# Tuning a minibinder against a tetratricopeptide repeat-containing protein

The target is a tetratricopeptide repeat-containing protein from the Bacteroidota/Chlorobiota group, possibly a single domain of it.

Target sequence: MNWKVHLEQLERNKDWKSATVFMQQVIDDNPDQAEVYISIIYLLHNILVEEDYPESDHDYFAKVLGYYFEKSYKKFSDNAEYLFFAGKILHIAEWYFGVDDDLKPIEKRLAFQMQKSAFEKEKSNVLFEWAYRFSLGDGIAEYLADQILLYDKAAVEWLKSKGFPGYYVLGVLEQHRKRQNT

Starting minibinder, 92 residues: MSSLVEWLERLVELRLEKAENAVEDGSPIENVLQKMKRFEPKYKKLANSILIAVIQQGASDDEIEEVIEIFEDLEEQIEEALEELEEMLAAQ

Computed backbone of the complex, before any changes:
Amino acid sequence: MNWKVHLEQLERNKDWKSATVFMQQVIDDNPDQAEVYISIIYLLHNILVEEDYPESDHDYFAKVLGYYFEKSYKKFSDNAEYLFFAGKILHIAEWYFGVDDDLKPIEKRLAFQMQKSAFEKEKSNVLFEWAYRFSLGDGIAEYLADQILLYDKAAVEWLKSKGFPGYYVLGVLEQHRKRQNT
Amino acid sequence: MSSLVEWLERLVELRLEKAENAVEDGSPIENVLQKMKRFEPKYKKLANSILIAVIQQGASDDEIEEVIEIFEDLEEQIEEALEELEEMLAAQ
């Protein structure tokens, strides 16, 4: 059974605890696959920030997120796809990841370092360049977001193929480009 | 610089819109309030992080002051939303 299909069903049913337990089992069965760690990180971040759940479950979700972020970073710190996705979500919403470097210079922040490393590993990848430029506050990032959404069908389809993490990043791209029309 | 500030403005706008929609859609006021309460200190950290980035990139004193005013206005909007939610909860 494709784990993305089953995860999507649990997400539609808003069965957040079952979705989390299921993804932990998927990770146990696929411990060397970066994509399953990316998926649980994005799932838990979305639950904590966006979804309704029994308040008694809050500390559980937060603890599992922190655990899997730390574990995945140790395993996949040389994987460009992991660095892109994990670095991007850390940049946007670091408070559940156990990282406290928001008052440091940009170049010393973990999210920046991860996104820069992804771009350096795949310098032709326009998504990774966008994430790196965005982490710098470089105005070129707004132009890149617009170019990706309008003209880079392959990048858009690649994001869609990743499930919720890809759709989340598509949302960030869309939010980032809106100011260019004013 | 301006892209990070504008992005934070959009983020706050979306959080406020989501809170309003959740209330309209019947979500428990306590849940909406708790999420906004958790968002406020995280907003403050994110705003400070962006301000440091703006300064590091060489923004003028006038630009820095303008960014601070934007961030103070955004925080005021969050505080007003929190007050409104607390009033709604108390009225139950």

The binder's first two helices face a site built from target helices and loops. The site is rich in acidic residues, including Glu50, Glu55, Asp102 and Glu142, but also offers hydrophobic Ile92, Leu103 and Phe134 and basic Arg109 and Arg179.

All structures and changes in binding described here are computed predictions, unconfirmed by measurement. Each trial mutates the best design so far, called the reference, and is compared with it.

## Trial 1: S49E

Binder Ser49, in helix 2, hydrogen-bonds to the target's Arg109 and to the backbone of its Asp102. With glutamate here, predicted binding is weaker, and the mutation is dropped. The variant has no reliable bound model, but a longer, negative side chain may be unwelcome so close to Asp102.

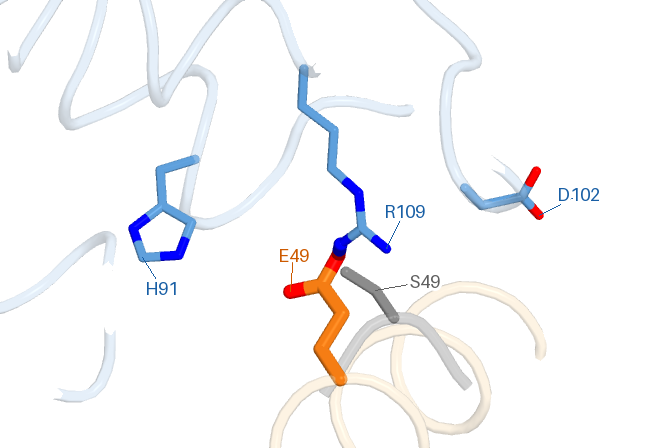
S49E near target Asp102 and Arg109, with the old side chain in gray, the new one in orange and target residues in blue. Only one of the repeated predictions is pictured each time, with dashes for its possible hydrogen bonds; the description keeps to bonds found in a majority of the models.

## Trial 2: R38A

Also in helix 2, binder Arg38 forms a salt bridge with target Glu55 and a hydrogen bond with target His58. The alanine variant ranks lower, so arginine stays. Its placement on the target is uncertain, though a methyl group can make neither interaction, which probably accounts for the loss.

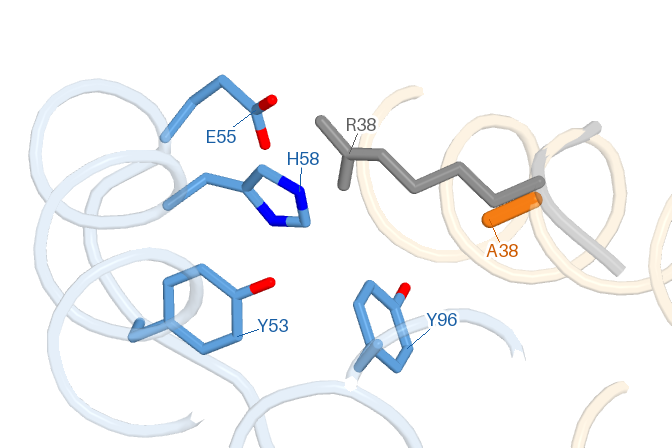
R38A laid onto the reference pose, near target Glu55 and His58.

## Trial 3: R10Q

Binder Arg10, in helix 1, lies against target Gln175 and Arg179, bringing like charges together. Predicted binding is essentially unchanged with glutamine, and the reference stands. Gln10 still touches Gln175 but no longer meets Arg179, so relief from repulsion may be offset by lost packing.

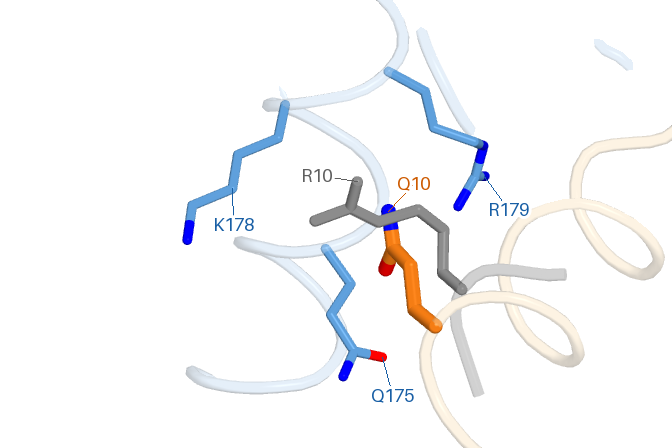
R10Q beside target Gln175, Lys178 and Arg179.

## Trial 4: W7Q + K45H

Binder Trp7, in helix 1, nestles against target Ile92, Phe134 and Gln175. In helix 2, binder Lys45 pairs with target Asp100 and touches Asp102. The double mutant underperforms in silico and is set aside, with no dependable picture of its contacts. Glutamine gives up a broad aromatic surface, and histidine is mostly uncharged at neutral pH. Either could be responsible.

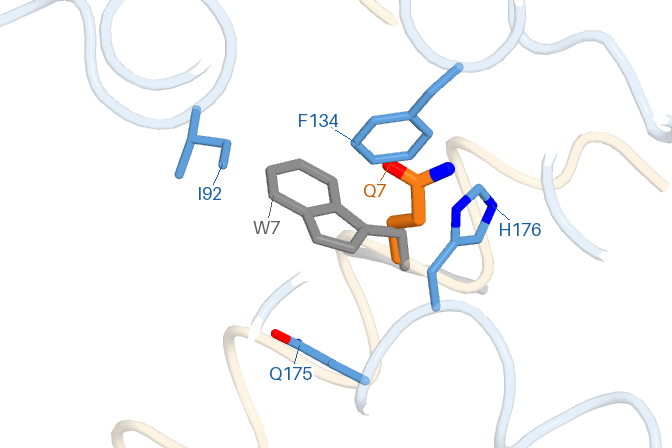
W7Q superimposed on the reference pose, among target Ile92, Phe134, Gln175 and His176.

## Trial 5: E6Q + I52K

Binder Glu6, in helix 1, touches target Arg179 and sits near the like-charged Glu142. Binder Ile52, in helix 2, rests on target Leu103. Together the mutations weaken predicted binding, and neither is kept. How the variant docks is unclear. Putting a charge against leucine is a plausible cost, but the effects of the two mutations cannot be separated.

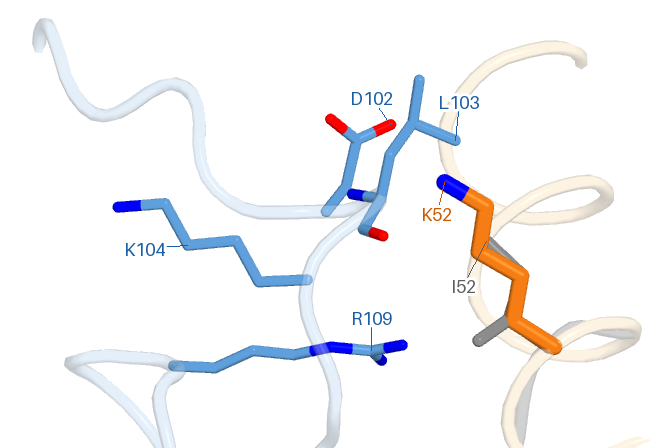
I52K overlaid on the reference pose, near target Leu103, Lys104 and Arg109.

## Trial 6: R15Y

From helix 1, binder Arg15 makes a salt bridge with target Glu50. Tyrosine ranks lower and is not adopted. No trustworthy complex emerges, but a neutral ring cannot replace the charge pair, which is the likely problem.

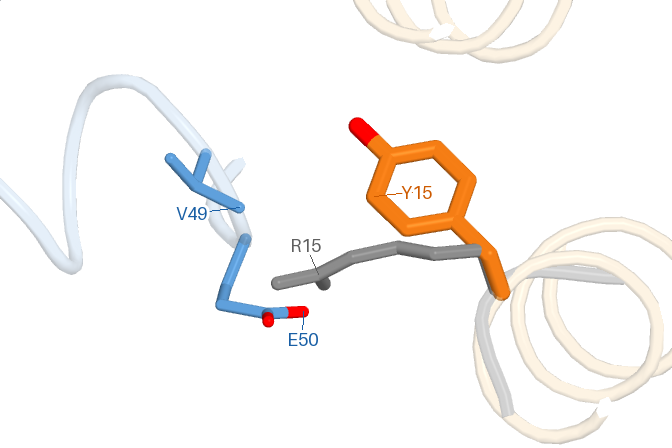
R15Y placed on the reference pose, beside target Val49 and Glu50.

## Trial 7: E9Q

Binder Glu9, in helix 1, has no lasting contact with the target. The glutamine variant ranks about level with the reference, which is retained. Gln9 only grazes target Arg179, suggesting that this position is too peripheral for the swap to matter.

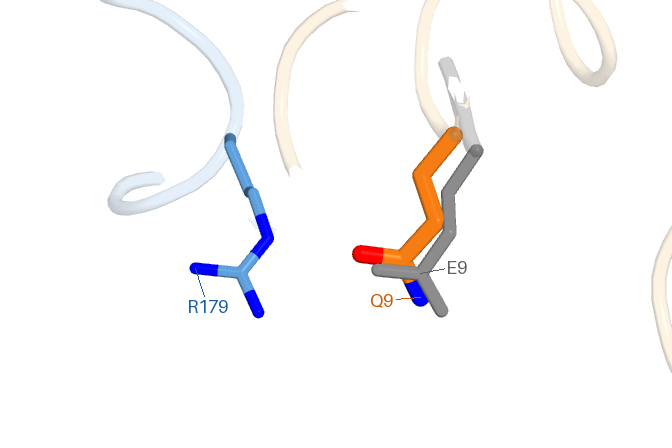
E9Q with target Arg179.

## Trial 8: I52V

Binder Ile52, the helix 2 partner of target Leu103, is shortened by one carbon. Predicted binding is stronger, and this variant becomes the reference. Val52 meets the same leucine, so the contacts do not explain the gain. Perhaps the smaller hydrophobic group fits more comfortably against the target loop.

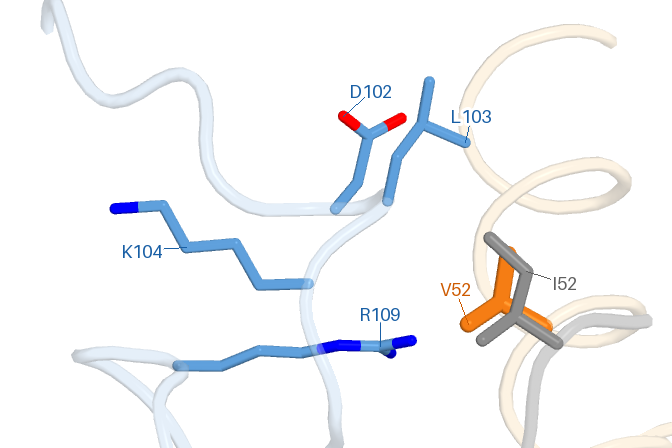
I52V beside target Asp102, Leu103, Lys104 and Arg109.

## Trial 9: L4D + R15K

In helix 1, binder Leu4 leans on target Phe134 and Gly137, while binder Arg15 pairs with target Glu50. This combination ranks far lower and is discarded. It cannot be placed on the target with confidence. Burying aspartate against an aromatic ring could be costly, as could shortening the positive side chain, and this trial alone cannot distinguish the two.

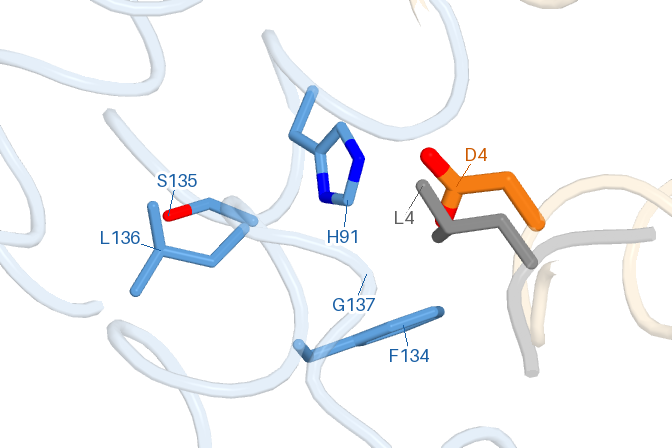
L4D near target His91, Phe134 and Gly137.

## Trial 10: R15K

Binder Arg15, the partner of target Glu50, now changes to lysine on its own. Predicted binding is far weaker, so arginine remains. Again there is no reliable bound model. Since both tyrosine and lysine underperform, the position probably needs arginine's reach and hydrogen-bonding geometry as well as its charge. R15K could also explain the previous result by itself, leaving the effect of L4D unknown.

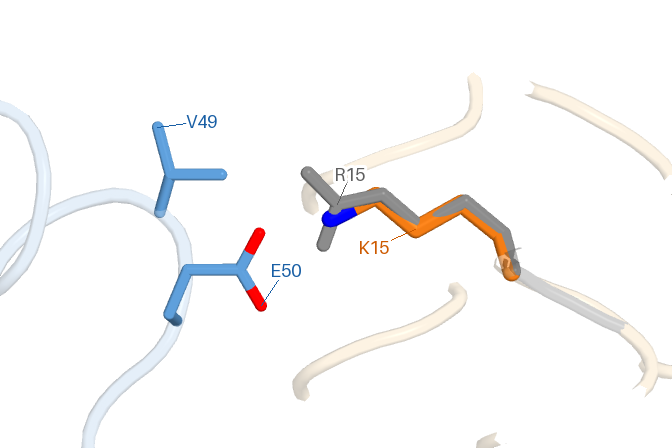
R15K laid onto the reference pose, next to target Val49 and Glu50.

## Trial 11: S2N + K42M

In the reference, binder Ser2, in the N-terminal loop, just brushes target Gly137. Binder Lys42, in helix 2, makes similarly faint contact with target Val49. The pair outperforms the reference in silico by a wide margin, and both mutations are carried forward.

Asn2 hydrogen-bonds to the backbone of target Leu136 and lies against Gly137, while Met42 reaches target Ala93. Elsewhere, binder Ser3 and Arg38 gain hydrogen bonds to the backbones of target Gly137 and Leu48, respectively, and binder Trp7 meets target His176. Binder Ser49 loses a hydrogen bond to target Arg109. A better-anchored N-terminus and added hydrophobic packing may both contribute, but neither mutation is tested alone.

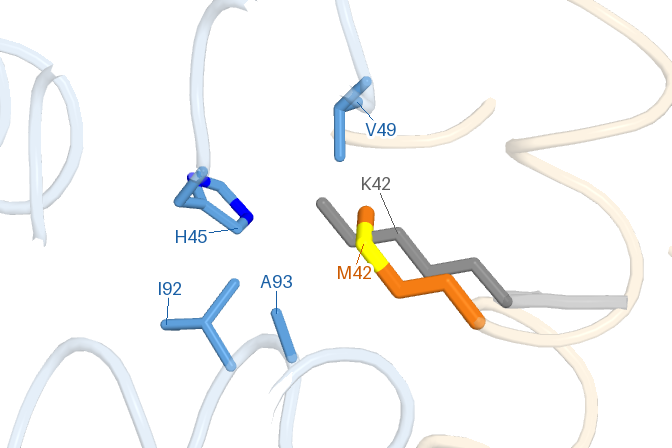
K42M among target His45, Val49, Ile92 and Ala93.

## Trial 12: E6K

Binder Glu6, in helix 1, holds its negative charge close to target Glu142. The lysine variant ranks higher and becomes the reference. Lys6 forms a salt bridge with Glu142, so the gain most likely comes from turning repulsion into attraction.

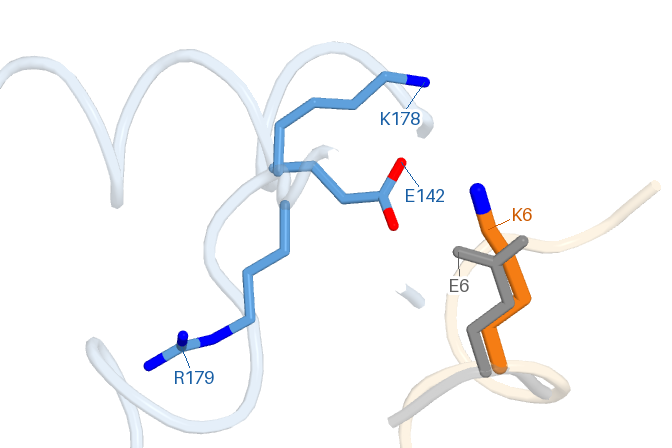
E6K with target Glu142, Lys178 and Arg179.

## Trial 13: L4F + L11Q

In helix 1, binder Leu4 contacts target Phe134 and Gly137, and binder Leu11 skims target Gln175. Replacing both makes predicted binding much weaker, so the leucines stay.

Phe4 sits against target His91 and Phe134, and Gln11 hydrogen-bonds to target Gln175. Binder Met42 and Ser49 also gain contacts, but binder Asn2 and Ser3 lose their hydrogen bonds to the target backbone at Leu136 and Gly137. The bulky ring may displace the N-terminus, or glutamine may disturb the binder's own packing. New contacts need to be weighed against those they displace.

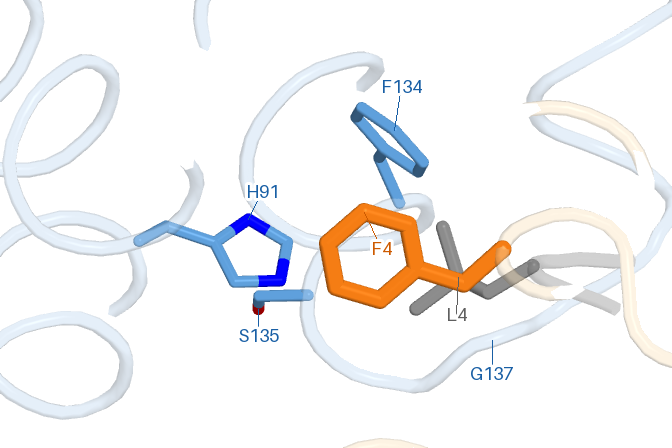
L4F beside target His91, Phe134 and Gly137.

## Trial 14: Q34R

Binder Gln34, in helix 2, hydrogen-bonds to target Glu55. Arginine leaves predicted binding about the same and is not kept. Arg34 does form a salt bridge with Glu55, but the cost of stripping water from the charges may cancel the benefit.

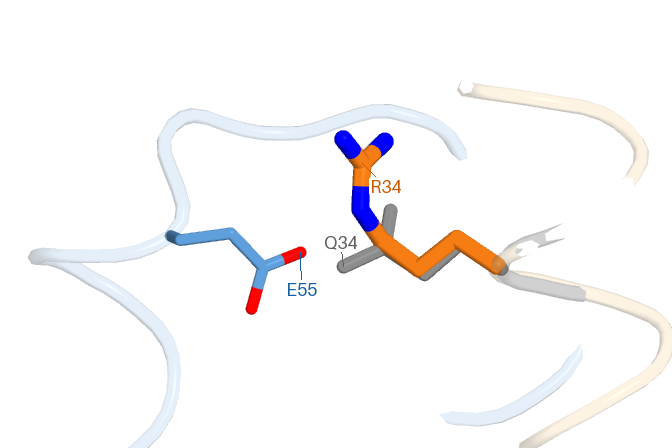
Q34R with target Glu55.

## Trial 15: A53Q + Q56E

In helix 2, binder Ala53 touches target Ile106. Binder Gln56 lies along target Pro105 and Ile106, hydrogen-bonding to the Ile106 backbone and to Glu107. The double mutant performs much like the reference in silico, and neither mutation is adopted.

Gln53 adds hydrogen bonds to target Arg109 and the backbones of Ser135 and Leu136. Glu56 keeps its backbone bond but loses the one to target Glu107, and both it and binder Gln57 give up packing with target Ile106. Gains and losses may balance.

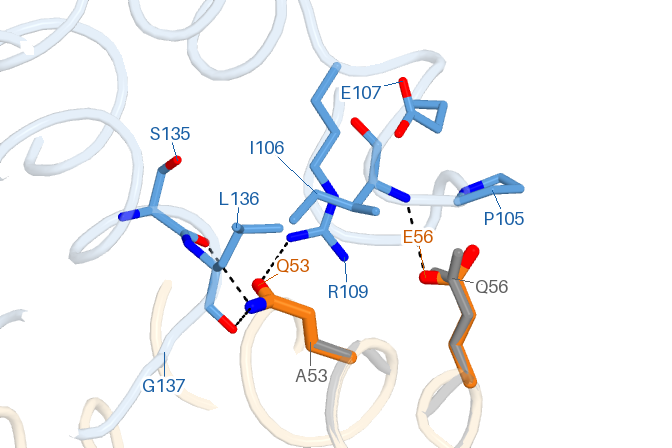
A53Q + Q56E near target Pro105, Ile106, Glu107, Arg109, Ser135 and Leu136.

## Trial 16: N31T

Binder Asn31, in helix 2, rests against target Asp52. Threonine ranks about the same, leaving the reference in place. Thr31 scarcely reaches Asp52, and the salt bridge between binder Lys6 and target Glu142 is absent from this model. The contacts do not explain why these losses carry no clear penalty.

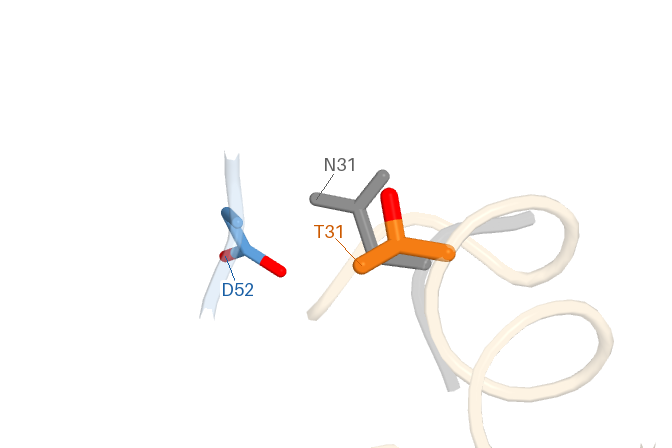
N31T beside target Asp52.

## The resulting design

The best design carries S2N + E6K + K42M + I52V. It ranks far higher than the start, and its interface is predicted with confidence.

Final sequence: MNSLVKWLERLVELRLEKAENAVEDGSPIENVLQKMKRFEPMYKKLANSILVAVIQQGASDDEIEEVIEIFEDLEEQIEEALEELEEMLAAQ

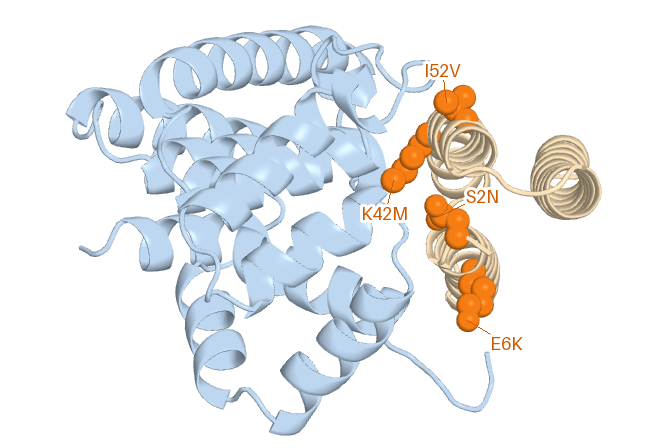
The whole final complex, with the target in pale blue, the binder in pale orange and the side chains that differ from the start as orange spheres.

## What this target wants from a binder

The predictions favor positive side chains placed against the target's acidic residues. Binder position 15 prefers arginine opposite target Glu50, and position 6 benefits from lysine opposite target Glu142. Binder Arg38, which bonds to the target backbone in the final model, is also worth keeping. So, on less direct evidence, is binder Lys45, which pairs with target Glu94, Asp100 and Asp102. An extra salt bridge is not always a gain, as binder position 34 shows.

For hydrophobic packing, the favored binder keeps Leu4 and Trp7 against target Phe134 and sets a compact Val52 against target Leu103. Binder Asn2 and Met42 are favored as a pair, the first offering a hydrogen bond to the target backbone and the second a flexible nonpolar chain.

The predictions argue against lysine or tyrosine at binder position 15, alanine at 38 and glutamate at 49. W7Q + K45H, E6Q + I52K and especially L4F + L11Q are disfavored as combinations, with the share of each mutation unresolved.